Fitting a helical minibinder to an MGMT family protein

A valine in one helix of the target, an MGMT family protein, lay at the heart of the binding site. It belonged to a nonpolar patch bordered by arginines and a glutamate, and a 65-residue minibinder rested two helices against that patch. Nothing was measured in the laboratory: all structures and outcomes were computed predictions.

Target sequence: MNFRRAVWRLISDIPRGHVATYGQIAAWLGYPRHARMVGRALRSVPSGLPWHRVVNARGGISLRAAVGSVVTQRILLEQEGVRLHRGRVALARHGWEGPVRRRPRWSSATGRRRSGTTKGTYGG

Starting binder: SSKEDEKLYKKLEKDLEEYVDEKVEEILRKLKTGEIKNYSDLMKAANKVDKYVDEQYEKYEKLVN

A model of the two together, with the target as the first chain:
Amino acid sequence: MNFRRAVWRLISDIPRGHVATYGQIAAWLGYPRHARMVGRALRSVPSGLPWHRVVNARGGISLRAAVGSVVTQRILLEQEGVRLHRGRVALARHGWEGPVRRRPRWSSATGRRRSGTTKGTYGG
Amino acid sequence: SSKEDEKLYKKLEKDLEEYVDEKVEEILRKLKTGEIKNYSDLMKAANKVDKYVDEQYEKYEKLVN
């Protein structure tokens, strides 16, 4: 999977009402010094993906390399209940904790789940 | 000059953040009151803000080049 598609897949997992920073996304993908590359990947983001949930390190909307309209991004966040104070998202309140990286639960401790709703494998 | 360029850039960003915050709050108020009622008027207001931001960055680029 190339880096751009990895960025797109990861941002698709950001929950409604939460945000992630460019630096966080880069770090979660294994490239902690490459926040700029995340911004570049978002400039070609497919329609319908939640690009508006990506903010800068201060919780602000990026003005220099804006993915879309800065007004539109603000409105979409507000509609999700993401509170902005002086143009910044409270990252402590609305920050996404990132993808869960856990070992599959096939090991001896848990076995297979017998509930009626089995989610498939959690692999990659 | 690189140091001075960075100071100019930081001031530009701060000024633009204040400008955008003010204009977005104004647009949100107009949406709530119904003063902006359709997509066309919203896009006109949004485009004005985006255009101003772009113009300010263009001015900065001319100052440092």
């Amino acid at each position: 999977m190339n880096f751009r598609r990895a960025v797109w897949r990861l941002i698709s997992d950001i929950p409604r009402g939460h945000v992630a920073t460019y630096g966080q996304i880069a770090a979660w993908l294994g490239y902690p010094r490459h926040a700029r590359m995340v911004g570049r990947a978002l400039r070609s983001v497919p329609s319908g993906l939640p690009w508006h949930r990506v903010v800068n390190a201060r919780g602000g909307i990026s003005l220099r390399a804006a993915v879309g309209s800065v007004v539109t991004q603000r409105i979409l966040l507000e509609q999700e209940g993401v509170r902005l104070h002086r143009g910044r998202v409270a990252l402590a309140r609305h920050g996404w904790e990132g993808p869960v990286r856990r070992r599959p639960r096939w090991s001896s401790a848990t076995g297979r789940r017998r509930s009626g709703t089995t989610k498939g494998t959690y692999g990659g | 000059s690189s140091k001075e360029d960075e100071k100019l850039y930081k001031k530009l960003e701060k000024d633009l953040e204040e400008y955008v915050d003010e204009k977005v709050e104004e647009i949100l108020r107009k949406l709530k009151t119904g003063e902006i009622k359709n997509y066309s008027d919203l896009m006109k207001a949004a485009n004005k803000v985006d255009k101003y931001v772009d113009e300010q960055y263009e001015k900065y680029e001319k100052l440092v080049n």

That valine, target V71, was surrounded by binder V24 from the first helix and A46 and V49 from the second. Binder Y57 lay against target L63 and R64, while binder E17 and D21 formed salt bridges with target arginines. Every swap below was made in the binder, on the best design so far, and was judged against that design.

In the L16→V mutant, the predicted hold on the target was weaker. L16, in the first helix, had only grazed target L63, and the mutant could not be placed reliably, so contacts do not explain the loss. Valine's lower preference for helices may have contributed.

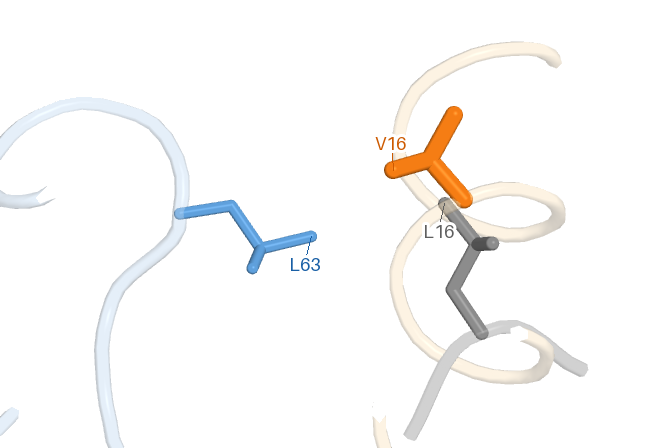
L16→V near target L63, with the old side chain in gray, the new one in orange and the target in blue. The close-ups each come from a single predicted structure, whose polar contacts are dashed; a bond that most other predictions lack is treated as absent in the text.

Per the model, L31→M probably left recognition about the same, and it was not kept. This first-helix leucine had no lasting contact to lose, although the mutant's placement on the target was uncertain.

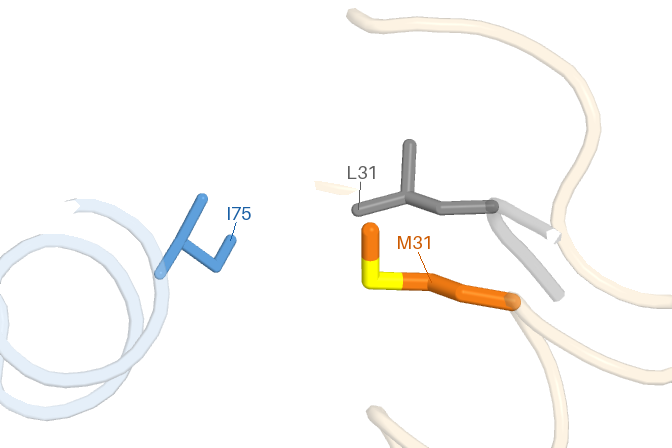
L31→M, shown with target I75.

Consider Y9→E/L28→K, which improved predicted binding. In the first helix, Y9 had only brushed target R64, and L28 had rested against target E78. Each new side chain formed a salt bridge with that same neighbor. Matching opposite charges probably helped, though the pair's contributions could not be separated. Both swaps were carried forward.

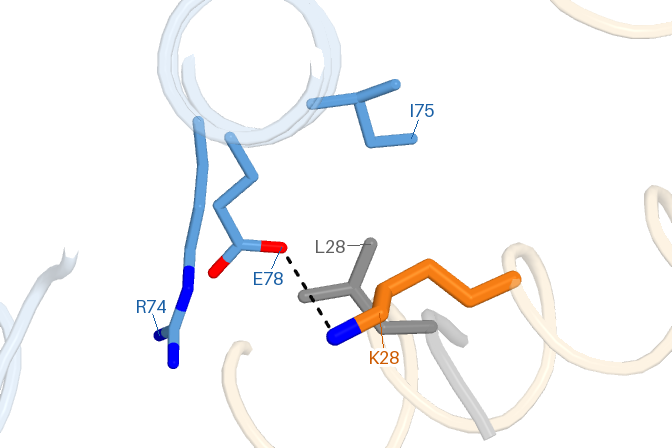
L28→K beside target R74, I75 and E78.

With E9→I/D50→L, the modelled binder was looser than the best design so far and had no dependable placement. Nonpolar side chains could reproduce neither E9's salt bridge to target R64 nor the hydrogen bonds from second-helix D50 to target S69 and the V70 backbone. Either loss could have been responsible.

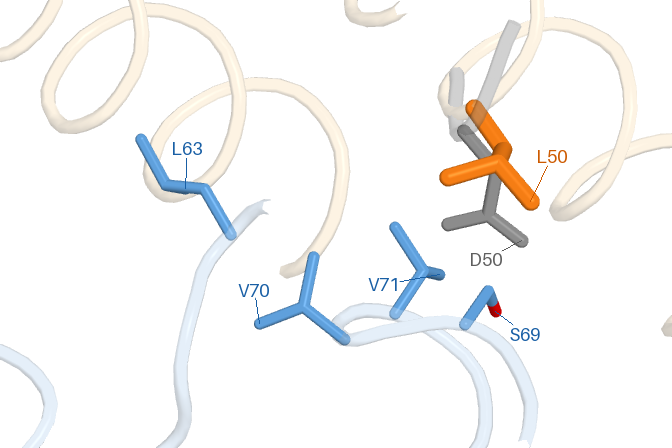
D50→L among target L63, S69, V70 and V71.

In the L42→Y mutant, the computed hold was far stronger. L42, in the second helix, had touched target I75 at the start but had no steady partner in the best design so far. Tyrosine packed against target V71 and I75 and hydrogen-bonded to target T72. A long aromatic side chain with a polar tip apparently suited this mixed surface, and it was kept.

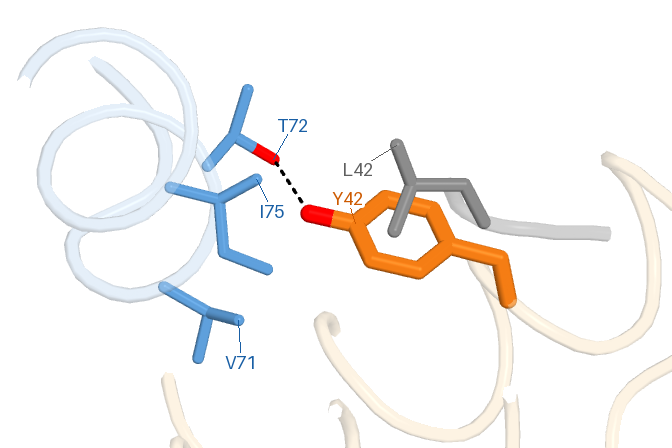
L42→Y beside target V71, T72 and I75.

According to the model, Y57→E probably impaired recognition severely. The second-helix tyrosine had covered target L63 and R64. Glutamate still touched the leucine and hydrogen-bonded to the arginine's backbone, and binder L16 settled against target L63. These contacts seemingly could not replace a broad ring lying against the arginine.

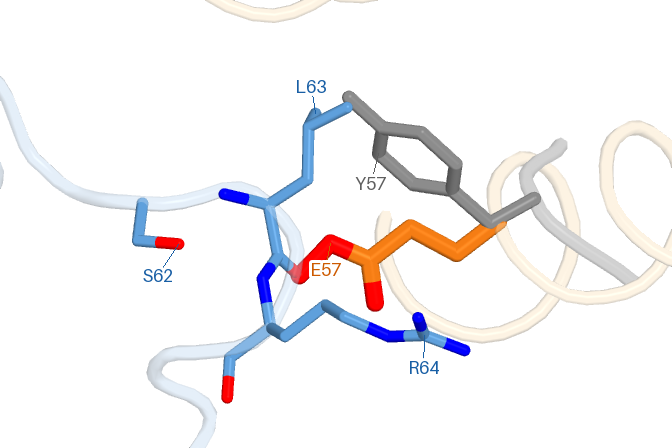
Y57→E beside target S62, L63 and R64.

Take E13→Q/V24→W, which greatly worsened predicted binding. Both positions lay in the first helix. Glutamine gave up E13's salt bridge to target R58 and only skimmed target L63. V24 had fitted against target V71 and R74, whereas tryptophan left V71 and lay over target R74, I75 and E78. Binder Y60 also lost touch with target R64. The missing charge, the added bulk or both may have done the harm.

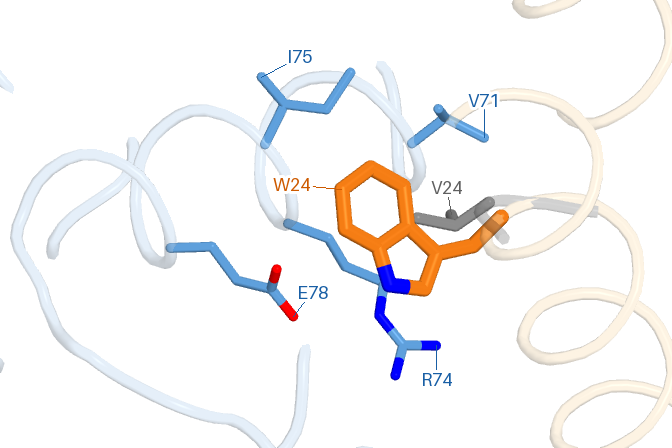
V24→W among target V71, R74, I75 and E78.

The Y57→F/E61→D mutant was predicted to bind about as tightly as the best design so far and was not kept. In the second helix, phenylalanine preserved the packing against target L63 and R64, and aspartate preserved the salt bridge to that arginine, although binder Y60 no longer reached it. The ring at position 57 seemed to matter more than its hydroxyl.

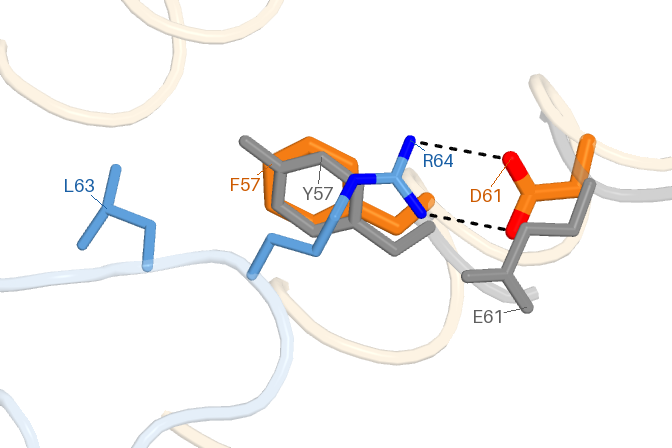
Y57→F/E61→D beside target L63 and R64.

In the D5→A mutant, the modelled hold was essentially unchanged. Neither side chain made a persistent target contact from this early part of the first helix, and D5 stayed.

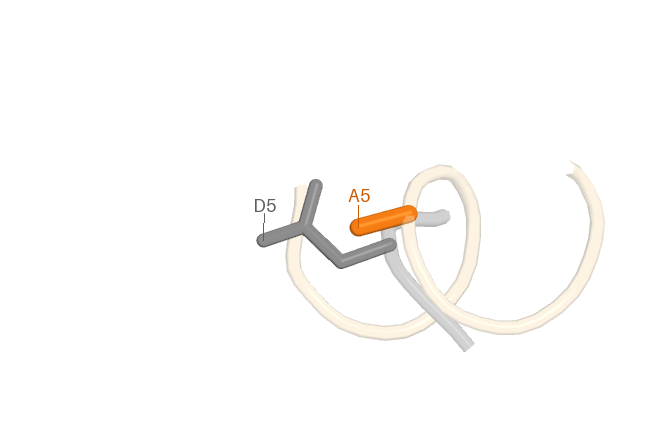
D5→A, with no target residue close enough to draw.

Per the model, E9→Y/E17→V probably left recognition intact. Tyrosine still lay against target R64 but could not form a salt bridge. Valine, in the first helix, exchanged a salt bridge with target R88 for glancing contacts with target L63, R86 and G87. Binder Y60 also left target R64. The two bridges were either dispensable or compensated for, and the pair was not adopted.

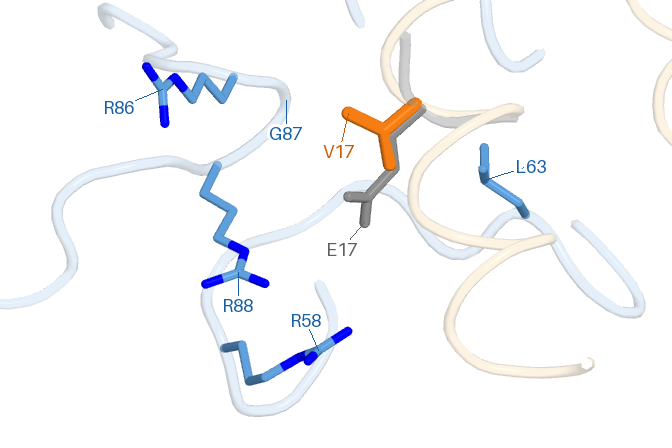
E17→V near target R58, L63, R86, G87 and R88.

Consider next E17→V/V53→I, which improved computed binding. V17 again gave up the bridge to target R88, this time packing against target R86. In the second helix, isoleucine kept valine's contact with target L63 and also reached target V70. Fuller nonpolar packing plausibly outweighed the lost contacts of binder D50 with target S69 and binder Y60 with target R64. Neither swap was tested alone, and both were carried forward.

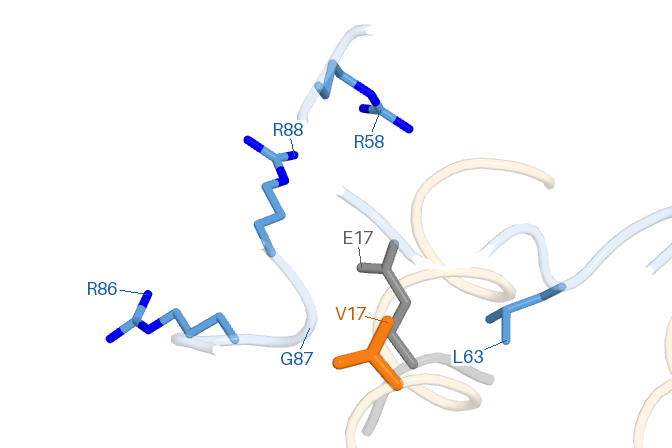
E17→V, shown with target R58, L63 and R86 to R88.

With K10→W/V49→F, the binder was predicted to be looser than the best design so far. First-helix position 10 had no steady partner before or after, and phenylalanine, like V49, touched target V71. Nearby, binder I27 shifted from target V71 to I75, binder V24 also reached target I75, and binder D50 regained its hydrogen bond to target S69. The larger ring may have disturbed a close fit, though an effect of the tryptophan could not be excluded.

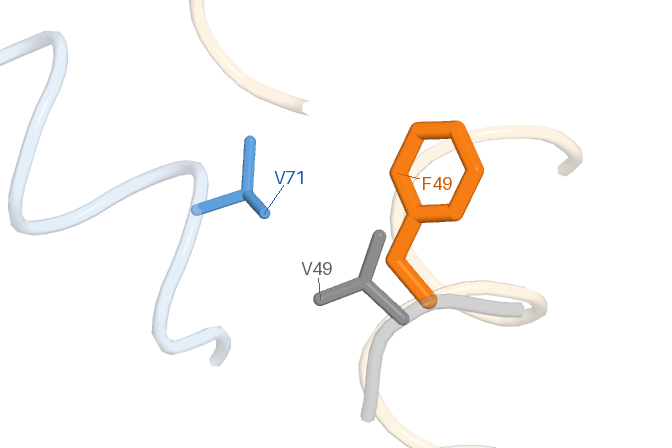
V49→F beside target V71.

In the E9→Y/Y57→F mutant, the expected hold was about the same, and neither swap was kept. Phenylalanine again covered target L63 and R64, while Y9 replaced the salt bridge to that arginine with a faint contact. This suggested that the charge at position 9 contributed little in this design.

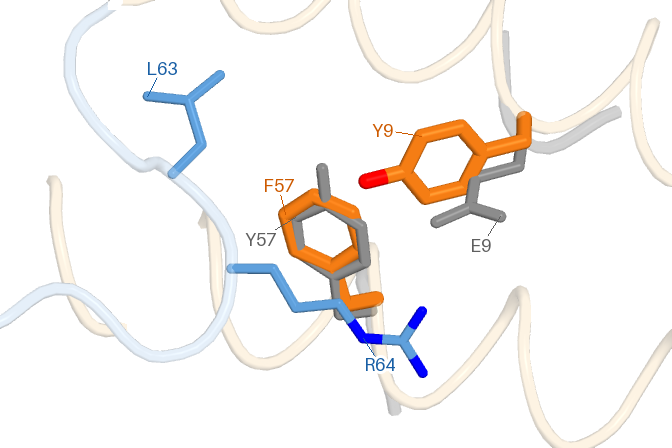
E9→Y/Y57→F beside target L63 and R64.

By the model's estimate, K10→R probably made no real difference to recognition. The swap conserved a positive charge at a position that did not steadily engage the target, and K10 stayed.

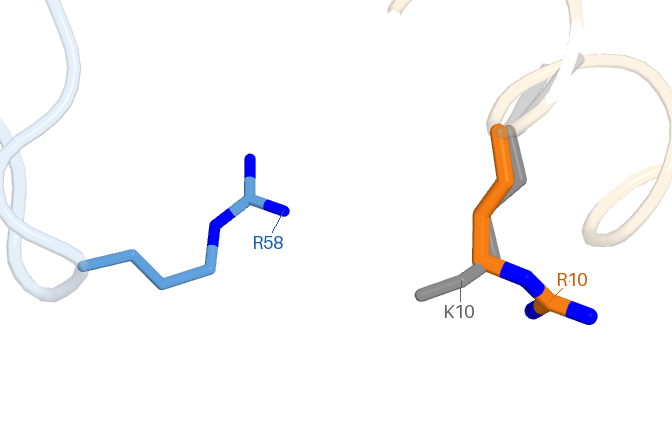
K10→R, shown with target R58.

Now take D21→E/Y42→V, which worsened predicted binding. Glutamate kept the first-helix salt bridge to target R74 and added packing against it. Valine lost tyrosine's hydrogen bond to target T72 and found no other partner. Elsewhere, binder I27 left target V71, and binder D50 came against target S69. The shortened side chain at position 42 was the likelier cause, though it was not isolated.

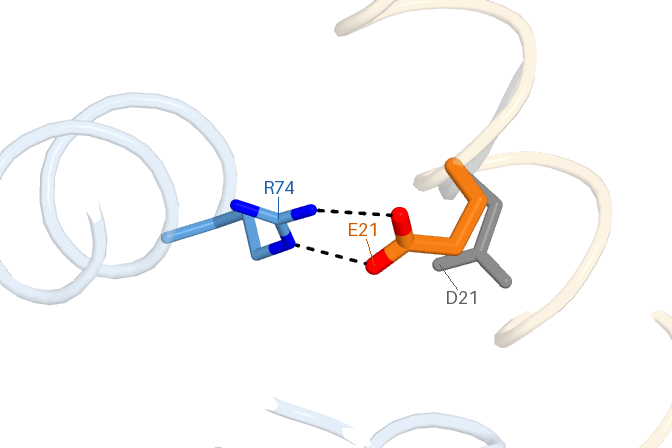
D21→E beside target R74.

With Y42→H, the modelled binder was far looser than the best design so far. Histidine only grazed target T72 and I75 and made no hydrogen bond, and new packing of binder D50 against target S69 did not compensate. Although also aromatic and polar, histidine probably lacked tyrosine's reach.

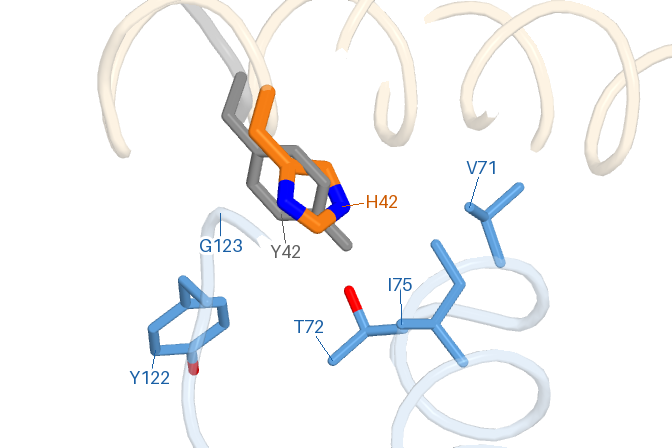
Y42→H near target V71, T72, I75, Y122 and G123.

In the L16→Q/I53→V mutant, the predicted hold was far weaker. Where leucine had only brushed target L63, glutamine packed against it and hydrogen-bonded to its backbone. Valine at position 53 kept target V70 but traded target L63 for R64. Binder E9 and E61 both lost their salt bridges to that arginine, while binder E13 gained target L63 and R88, and binder D50 gained target A65. The interface appeared to have rearranged unfavorably around this target loop, but neither swap could be blamed alone.

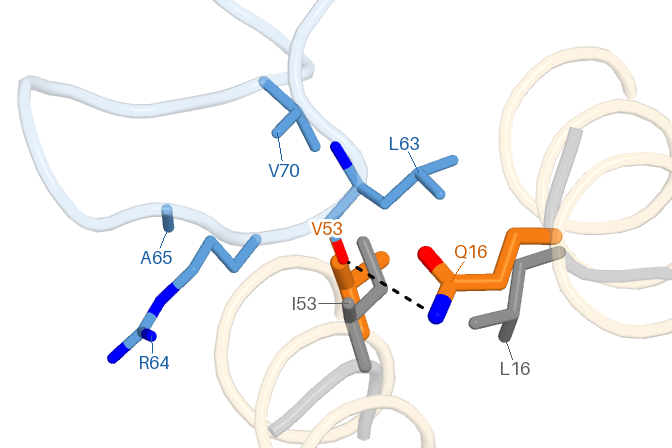
L16→Q/I53→V beside target L63, R64, A65 and V70.

The best design overall carried Y9→E/E17→V/L28→K/L42→Y/V53→I. It was predicted to bind far better than the start, with a confidently modelled interface.

Final binder: SSKEDEKLEKKLEKDLVEYVDEKVEEIKRKLKTGEIKNYSDYMKAANKVDKYIDEQYEKYEKLVN

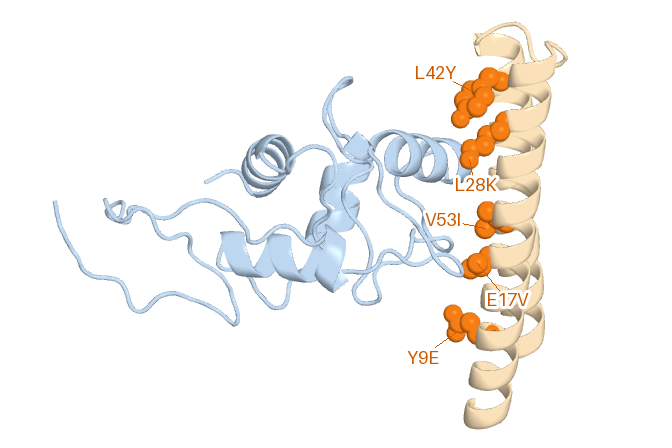
The final complex, with the target in pale blue, the binder in pale orange and side chains that differ from the start as orange spheres.

For this target, the predictions favor a compact nonpolar core: binder V24, I27, A46 and V49 around target V71, binder V20 on target V70, and binder I53 across target L63 and V70. The clearest preferences are tyrosine at binder position 42, reaching target T72, and an aromatic ring at 57 against target L63 and R64. At the rim, the favored design pairs binder K28 with target E78, and binder E13, D21 and E61 with target R58, R74 and R64 respectively, while acids at binder positions 9 and 17 appear optional. The predictions argue against shorter side chains at binder position 42, glutamate at 57 and valine at 16. More tentatively, because these swaps came in pairs, they discourage bulky rings at 24 or 49 and a nonpolar replacement for D50.